Substitutions in a minibinder for a CENP-V/GFA domain protein

The target is a CENP-V/GFA domain-containing protein from Dothideomycetidae, or possibly one domain of it: MSTDQRTTYTANCHCNQIRYTVTLPIALAPAGPGKINKCNCSICTKLGYLLVYPKREDVVFEAGCDAFLKDYYFGKKQKPHRFCGGCGSSVLIDFKDAASERERPFLAMNTRLFKDIDLDEAEYTTFDGRNRLEPAYEF

The starting minibinder has 83 residues: NHMEEVREALENVQYVLANFRQMYPVDFLELVDQAEEMAEGLEDEELRERLMAQFAALDKIPDEKPADKHALLQALESLLAAQ

Modelled complex:
């Protein structure tokens, strides 16, 4: 019976050139039951991602702000990691061209950029991406 | 043995689902893809067809109904245990 917890978060990169909103189907803790994903794979660890996965249509950039996004590709080069070209803030992972059709409706959004959220009081799920998704990282 | 690989892939899916009861992260979907790919490789045609139908049914369950996804995944594991 999960109703009426749909919540919109405002976000910006550190230099404020990229401004957007993210709407989630449930509010994040402590305001609601929502949790943030903390994956231990190499890229998530190095970038410090704290991720939620809204549908693409639930992320809205202010007009023109997305022009400041730059892409980092690696591996099979199907899932760009987008960041602010001015300040380097890690913003999202885009699954539009992912091999998995199940993933394509979603974005991964970095909650470190959300305004008015207390990440120290948030609740987290931990995901063992390093061992369970089998991408080798040999550097 | 191929059956064991499918069971292991389904264990990973259930582990992720048990930890993400309010939302379904992309990590869950990647594990579902892996389990489906392994099931597609099974030589037992009847079992393969039954499993593939269940993965298609899983795709029809709305993201807002995680309990229904749990029930279907448990049915998948019961199907494998019966083999």
């Amino acid at each position: 019976m999960s109703t009426d917890q749909r919540t919109t978060y405002t976000a910006n990169c550190h230099c404020n050139q990229i401004r957007y909103t993210v709407t989630l189907p449930i509010a994040l803790a402590p305001a609601g039951p929502g949790k943030i994903n903390k994956c231990n794979c190499s890229i998530c660890t190095k970038l410090g991602y704290l991720l939620v996965y809204p549908k693409r249509e639930d992320v809205v950039f202010e007009a023109g702000c997305d022009a400041f996004l730059k892409d980092y590709y690696f591996g099979k080069k199907q899932k760009p990691h987008r960041f602010c070209g001015g300040c380097g803030s890690s913003v999202l992972i885009d699954f539009k061209d992912a091999a998995s059709e199940r993933e394509r409706p979603f974005l991964a959004m970095n909650t470190r950029l959300f305004k008015d959220i207390d990440l120290d009081e948030a609740e987290y799920t931990t995901f063992d991406g390093r061992n369970r998704l089998e991408p080798a990282y040999e550097f | 043995n191929h059956m064991e690989e499918v069971r292991e892939a389904l264990e990973n899916v259930q582990y992720v689902l048990a930890n993400f009861r309010q939302m379904y992260p992309v990590d869950f979907l990647e594990l579902v893809d892996q389990a489906e790919e392994m099931a597609e490789g099974l030589e037992d045609e009847e079992l393969r067809e039954r499993l593939m139908a269940q993965f298609a049914a899983l795709d029809k369950i709305p993201d807002e109904k995680p309990a229904d996804k749990h029930a279907l995944l448990q049915a998948l594991e019961s199907l494998l245990a019966a083999q």

The binder lays its second helix across a site combining aromatic side chains (target Tyr53, Phe95, Phe106 and Phe127) with charged ones (target Lys79, Arg102 and Glu103). Its first helix reaches target Arg132, and its third reaches target Arg102. All structures and binding outcomes here are computed, not measured.

Each design is made from the working design, the best so far, and compared with it. Residues belong to the binder unless identified as the target's.

1. Q: Is V32E better, worse or the same for binding? A: Worse, by prediction. Val32, in helix 2, rests against target Arg102, while the glutamate variant cannot be placed reliably. An acid beside arginine looks attractive, but this spot may need nonpolar contact with the arginine's hydrocarbon stem.

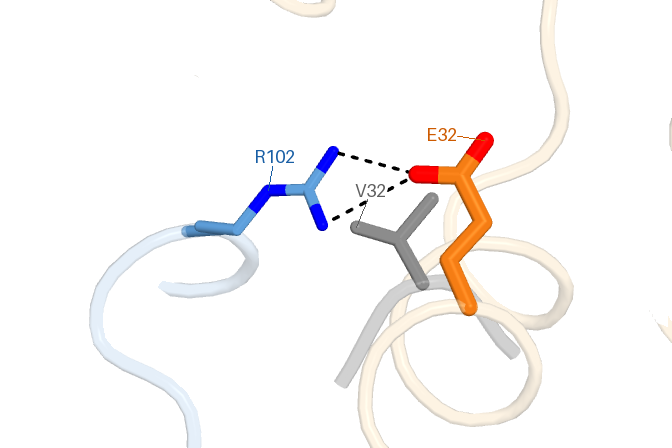
V32E beside target Arg102, with the old side chain gray, the new one orange and the target blue. Each close-up shows one of several predicted models, with close polar atoms joined by dashes; the description keeps to bonds found in a majority of the models.

2. Q: Does Q22K make the binder stick better? A: No, predicted binding stays roughly where it was. Gln22, in the loop before helix 2, grazes target Ile26. Lysine makes fuller contact and Met23 gains target Val52, without evident benefit.

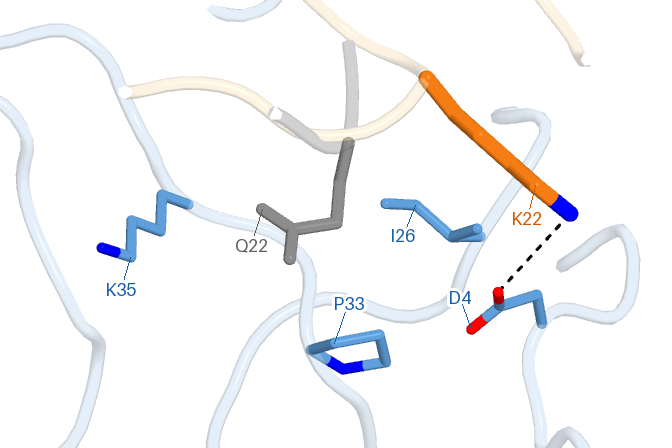
Q22K with target Ile26, Pro33 and Lys35.

3. Q: With E11R/D33S, is the complex more or less stable? A: About equally stable, as modelled. Position 11 makes no lasting contact either way. In helix 2, Ser33 keeps the hydrogen bond to target Ser100 and replaces a salt bridge to target Arg102 with a hydrogen bond. Less repulsion from target Glu103 may compensate.

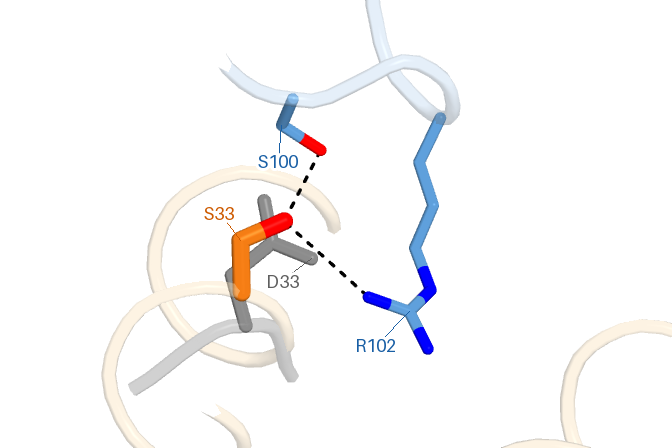
D33S with target Ser100 and Arg102.

4. Q: How does E36R compare with the working design? A: It is predicted to bind worse. Glu36, in helix 2, forms a salt bridge with target Arg102, and the variant has no dependable placement. Putting two positive charges together is the likely cause.

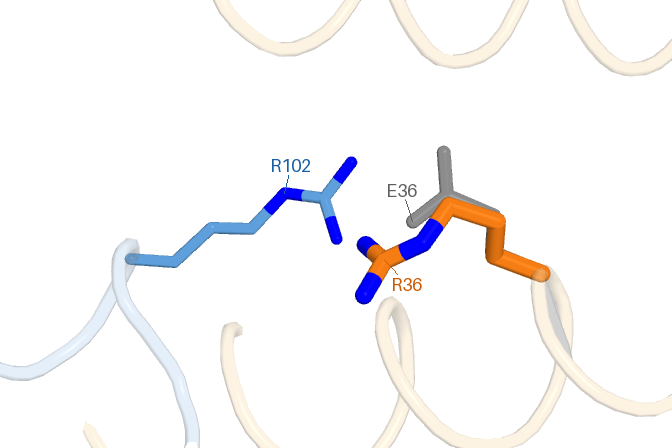
E36R overlaid on the earlier pose, beside target Arg102.

5. Q: Does D59Y improve binding? A: No, computed binding gets worse. Asp59, in helix 3, touches target Arg102 and pairs with its charge. With tyrosine the binding arrangement is uncertain, perhaps because a bulky neutral ring cannot replace that pairing.

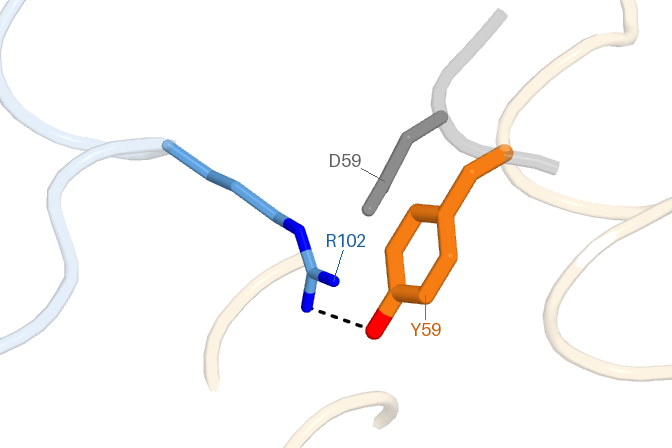
D59Y beside target Arg102.

6. Q: Would V32N/E36Q make the complex more or less stable? A: Less stable, by prediction. Both original residues contact target Arg102, and no convincing complex emerges without them. Losing the nonpolar contact, the salt bridge or both could be responsible.

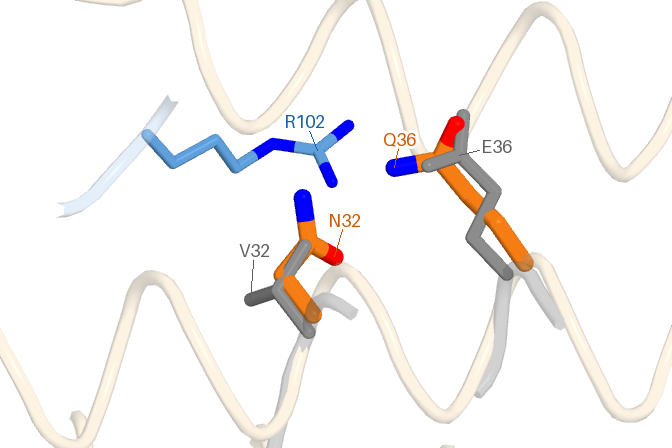
V32N/E36Q overlaid on the earlier pose, beside target Arg102.

7. Q: Is P25Y/D27H better, worse or the same? A: About the same in predicted binding. At the start of helix 2, Tyr25 keeps target Tyr53, adds target Asn37 and hydrogen-bonds to target Thr125. His27 loses aspartate's hydrogen bond to target Asn37 but touches target Cys39, Phe127 and Leu133. Gains and losses may cancel.

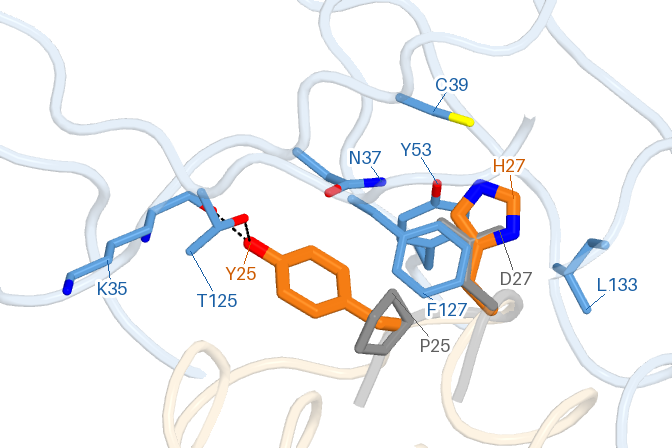
P25Y/D27H with target Asn37, Tyr53, Thr125 and Phe127.

8. Q: Does V26R/E36A tighten the binder's hold? A: No, binding is expected to worsen. Val26, in helix 2, nestles against target Tyr53, Phe95 and Glu103, and the variant cannot be positioned with confidence. Arginine may fit this largely aromatic patch poorly, but the Glu36 salt bridge also disappears, so the cause is unresolved.

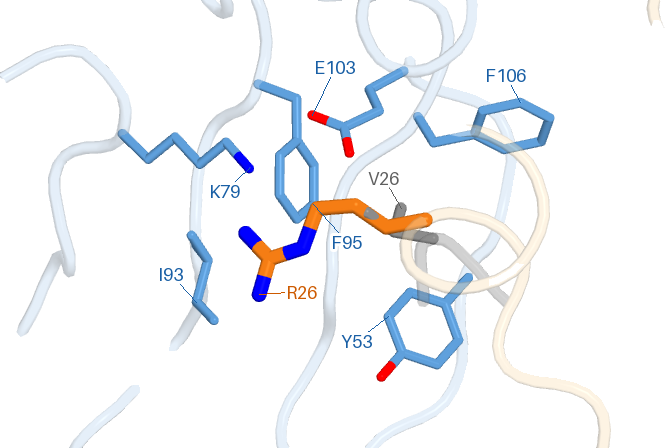
V26R overlaid on the earlier pose, with target Tyr53, Phe95, Glu103 and Phe106.

9. Q: What does L29V do to the stability of the complex? A: It is modelled as about equally stable. The shorter helix 2 side chain keeps target Arg102 and Glu103 but loses target Phe106. Leu31 also leaves target Leu133, while Gln34 gains a possibly offsetting hydrogen bond to the backbone of target Arg132.

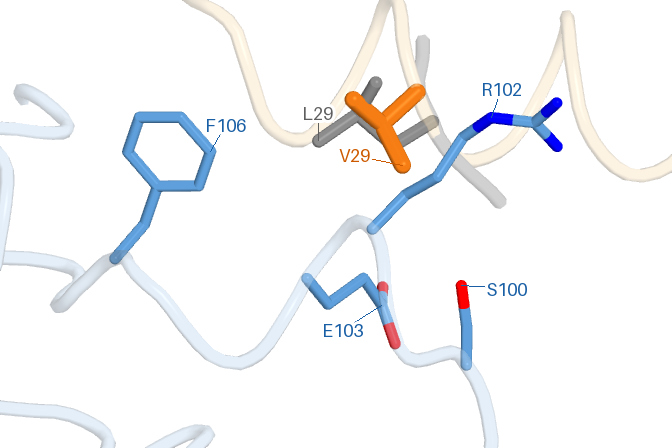
L29V with target Arg102, Glu103 and Phe106.

10. Q: Is Q22E better, worse or the same? A: Better, by prediction, and it becomes the working design. Glutamate settles against target Ile26, which glutamine only brushes, and Glu30 stops touching target Glu103. Lysine reaches the same isoleucine without benefit, so negative charge may be what matters, perhaps through nearby target Lys35.

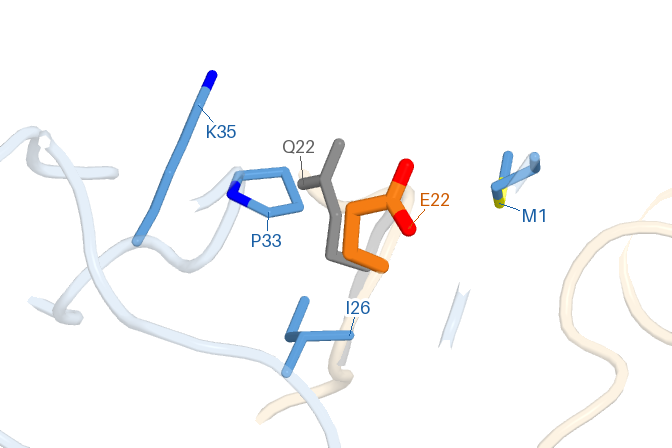
Q22E with target Ile26, Pro33 and Lys35.

11. Q: Does Y24S/L58W make the binder stick better? A: Yes, predicted binding improves, and both substitutions are carried forward. In the loop, Tyr24 only skims target Tyr53, whereas serine sits against target Tyr53 and Asn37. In helix 3, tryptophan reaches target Arg102 where leucine has no steady partner. Met23 gains target Phe127 and Pro25 gains target Phe106, although helix 1 loses contacts. The loop may seat more closely, but neither substitution can be credited alone.

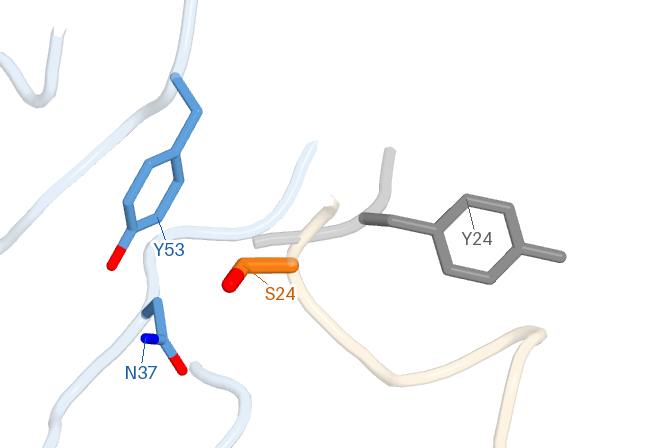
Y24S with target Asn37 and Tyr53.

12. Q: With E22P, is the complex more or less stable? A: Far less stable, as computed. Glu22 here grazes target Thr125, and proline grazes target Gly34. Meanwhile Met23, Ser24 and Pro25 lose target Phe127, Asn37 and Phe106, respectively, despite gains elsewhere. Proline removes the charge and restricts the backbone, which may unseat the loop.

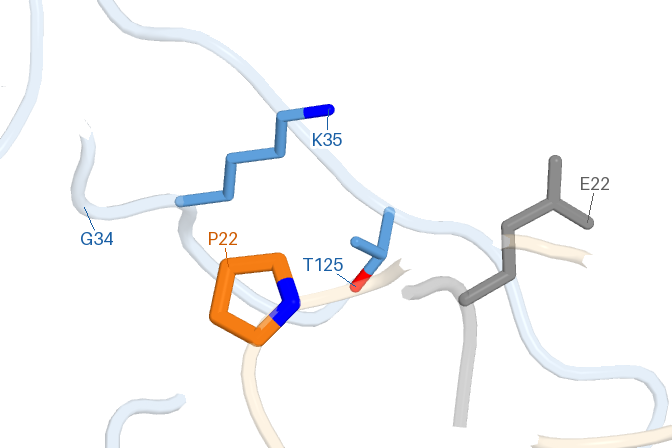
E22P with target Gly34, Lys35 and Thr125, the old binder overlaid on the new pose.

13. Q: How does P25Y/D27H fare in the present working design? A: Worse, by prediction. Tyr25 keeps target Phe106 but loses target Tyr53, and His27 keeps target Phe127 but loses the hydrogen bond to target Asn37. Ser24 also leaves that asparagine. The same pair is neutral in design 7, so its effect appears to depend on the surrounding sequence.

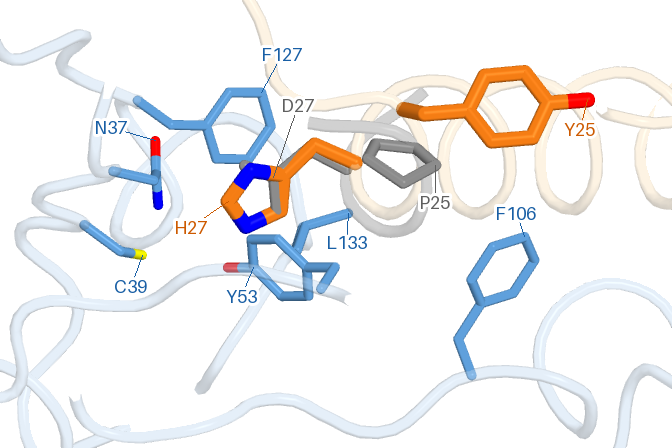
P25Y/D27H with target Asn37, Tyr53, Phe106 and Phe127.

14. Q: Does Y15Q improve binding? A: No, modelled binding is far worse. Tyr15, in helix 1, lies against target Arg132. Glutamine hydrogen-bonds to it instead, and Pro25 loses target Phe106. An aromatic ring offers arginine a broad surface, which a hydrogen bond apparently cannot replace.

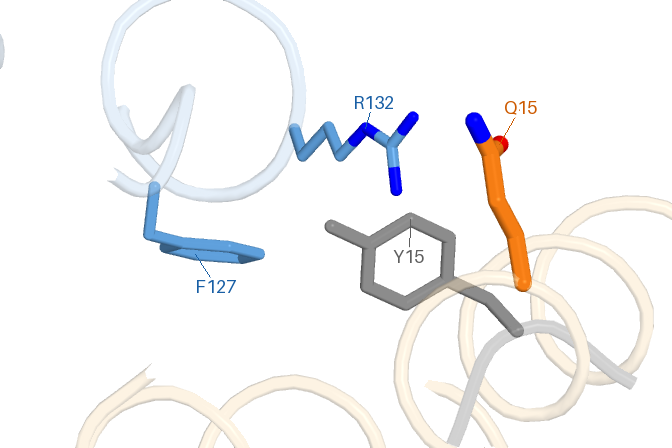
Y15Q with target Phe127 and Arg132.

15. Q: Would D33Y/F55D leave the complex more or less stable? A: Far less stable, by prediction. Asp33 bonds to target Ser100 and Arg102, while Phe55, in helix 3, scarcely reaches that arginine. The variant has no trustworthy placement. Serine is tolerated at 33 in design 3, so tyrosine's bulk or disturbed binder packing around 55 seems likelier than lost charge pairing.

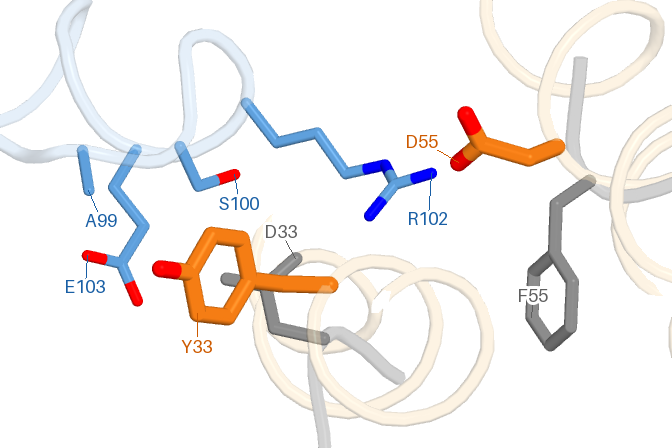
D33Y/F55D overlaid on the earlier pose, with target Ser100, Arg102 and Glu103.

16. Q: Is E22Q/L31I better, worse or the same? A: Far worse in predicted binding. Position 22 still brushes target Thr125, and position 31, in helix 2, still meets target Phe127, so the contacts do not explain the drop. Undoing Q22E plausibly contributes, as may isoleucine's weaker preference for helices.

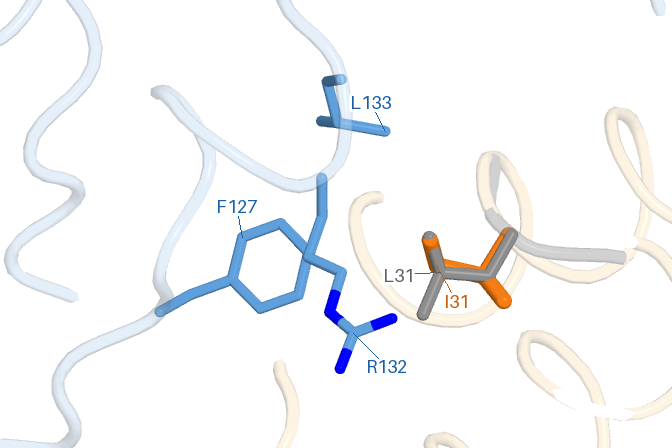
L31I with target Phe127, Arg132 and Leu133.

17. Q: Does D27N/E64P tighten the binder's hold? A: Yes, computed binding improves, and both join the working design. Asn27 preserves aspartate's hydrogen bond to target Asn37 and contact with target Phe127. In the loop after helix 3, Pro64 meets target Arg102, where glutamate has no lasting contact. Asn12 and Tyr15 gain hydrogen bonds to target Arg132 and the backbone of target Asp128, respectively, though Asp33 loses its bond to target Ser100. Either substitution, or both, could underlie the gain.

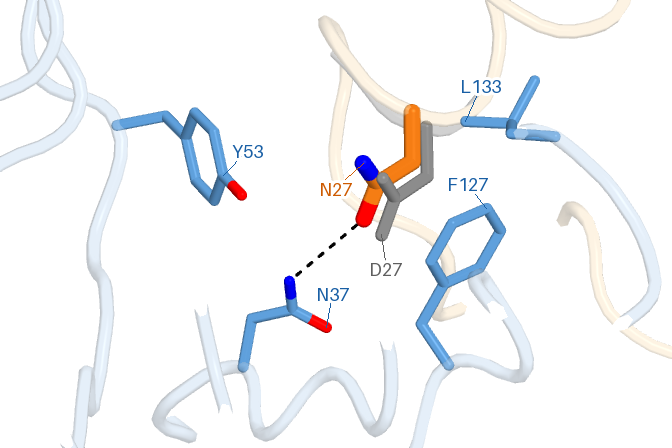
D27N with target Asn37, Tyr53 and Phe127.

18. Q: With N12E/I61Q, is the complex more or less stable? A: Less stable, as modelled. Loop position 61 keeps its backbone hydrogen bond to target Arg102. In helix 1, Glu12 loses asparagine's bond to target Arg132 despite its complementary charge, and Tyr15 leaves target Asp128. This suggests a loosened helix 1, without excluding an effect of I61Q.

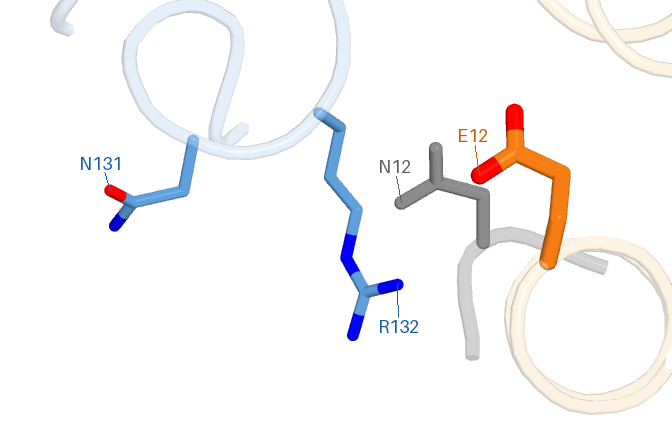
N12E with target Asn131 and Arg132.

19. Q: Is S24M/N27H better, worse or the same? A: Far worse, by prediction. Met24 trades target Tyr53 for target Asn37 and Phe127. His27 adds target Tyr53 and Leu133 but forfeits the hydrogen bond to target Asn37. Tyr15 loses target Asp128, and Glu22 loses a salt bridge to target Lys35. The larger side chains may displace these polar contacts.

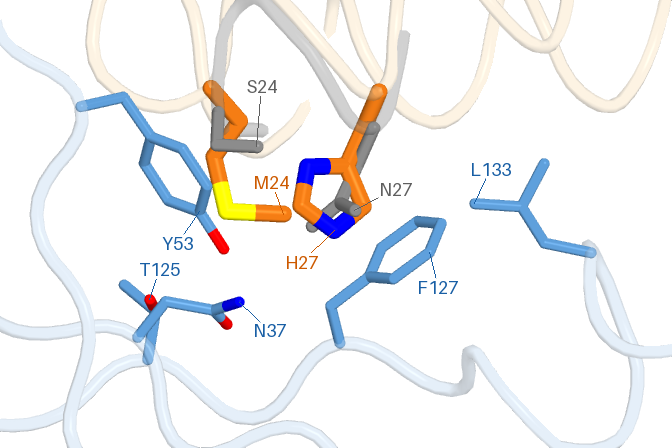
S24M/N27H with target Asn37, Tyr53, Phe127 and Leu133.

The best overall is design 17, which carries Q22E/Y24S/D27N/L58W/E64P and is predicted to bind far better than the start, with a confidently modelled interface: NHMEEVREALENVQYVLANFREMSPVNFLELVDQAEEMAEGLEDEELRERLMAQFAAWDKIPDPKPADKHALLQALESLLAAQ

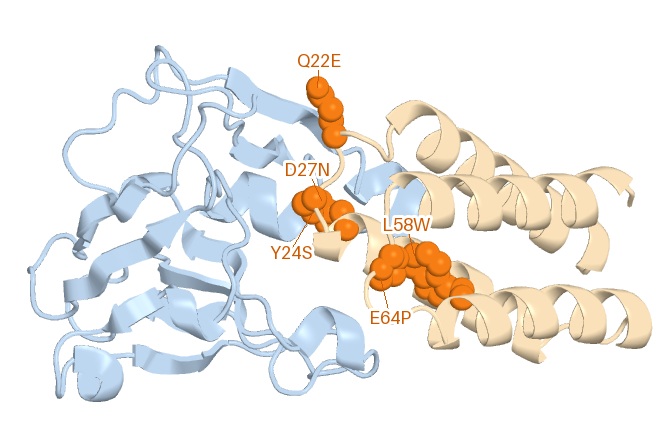
The final complex, with the target pale blue, the binder pale orange and side chains that differ from the start as orange spheres.

So what does this target want? The predictions favor compact nonpolar side chains against its aromatic surface: Pro25 and Val26 on target Tyr53 and Phe106, with Met23 and Leu31 covering target Phe127. Around them, they favor an acid at 22 for target Lys35, a small residue at 24, and a modestly sized hydrogen-bonding residue at 27 for target Asn37, though the last two preferences rest on paired substitutions. In helix 1, they favor aromatic Tyr15 and probably neutral, polar Asn12 beside target Arg132.

Target Arg102 draws partners throughout. In the starting design, the predictions favor nonpolar Val32 and acidic Glu36 and Asp59 around it. In the best design, its partners are instead Leu29 and Pro64, along with backbone hydrogen bonds involving Trp58 and Ile61.

The predictions argue against positive charge at 36, an acid at 32, proline at 22 and, more tentatively, extra bulk at 24, 26 and 27. They also caution against assuming that an acid placed near a target arginine will help, especially when it replaces an existing nonpolar contact or hydrogen bond.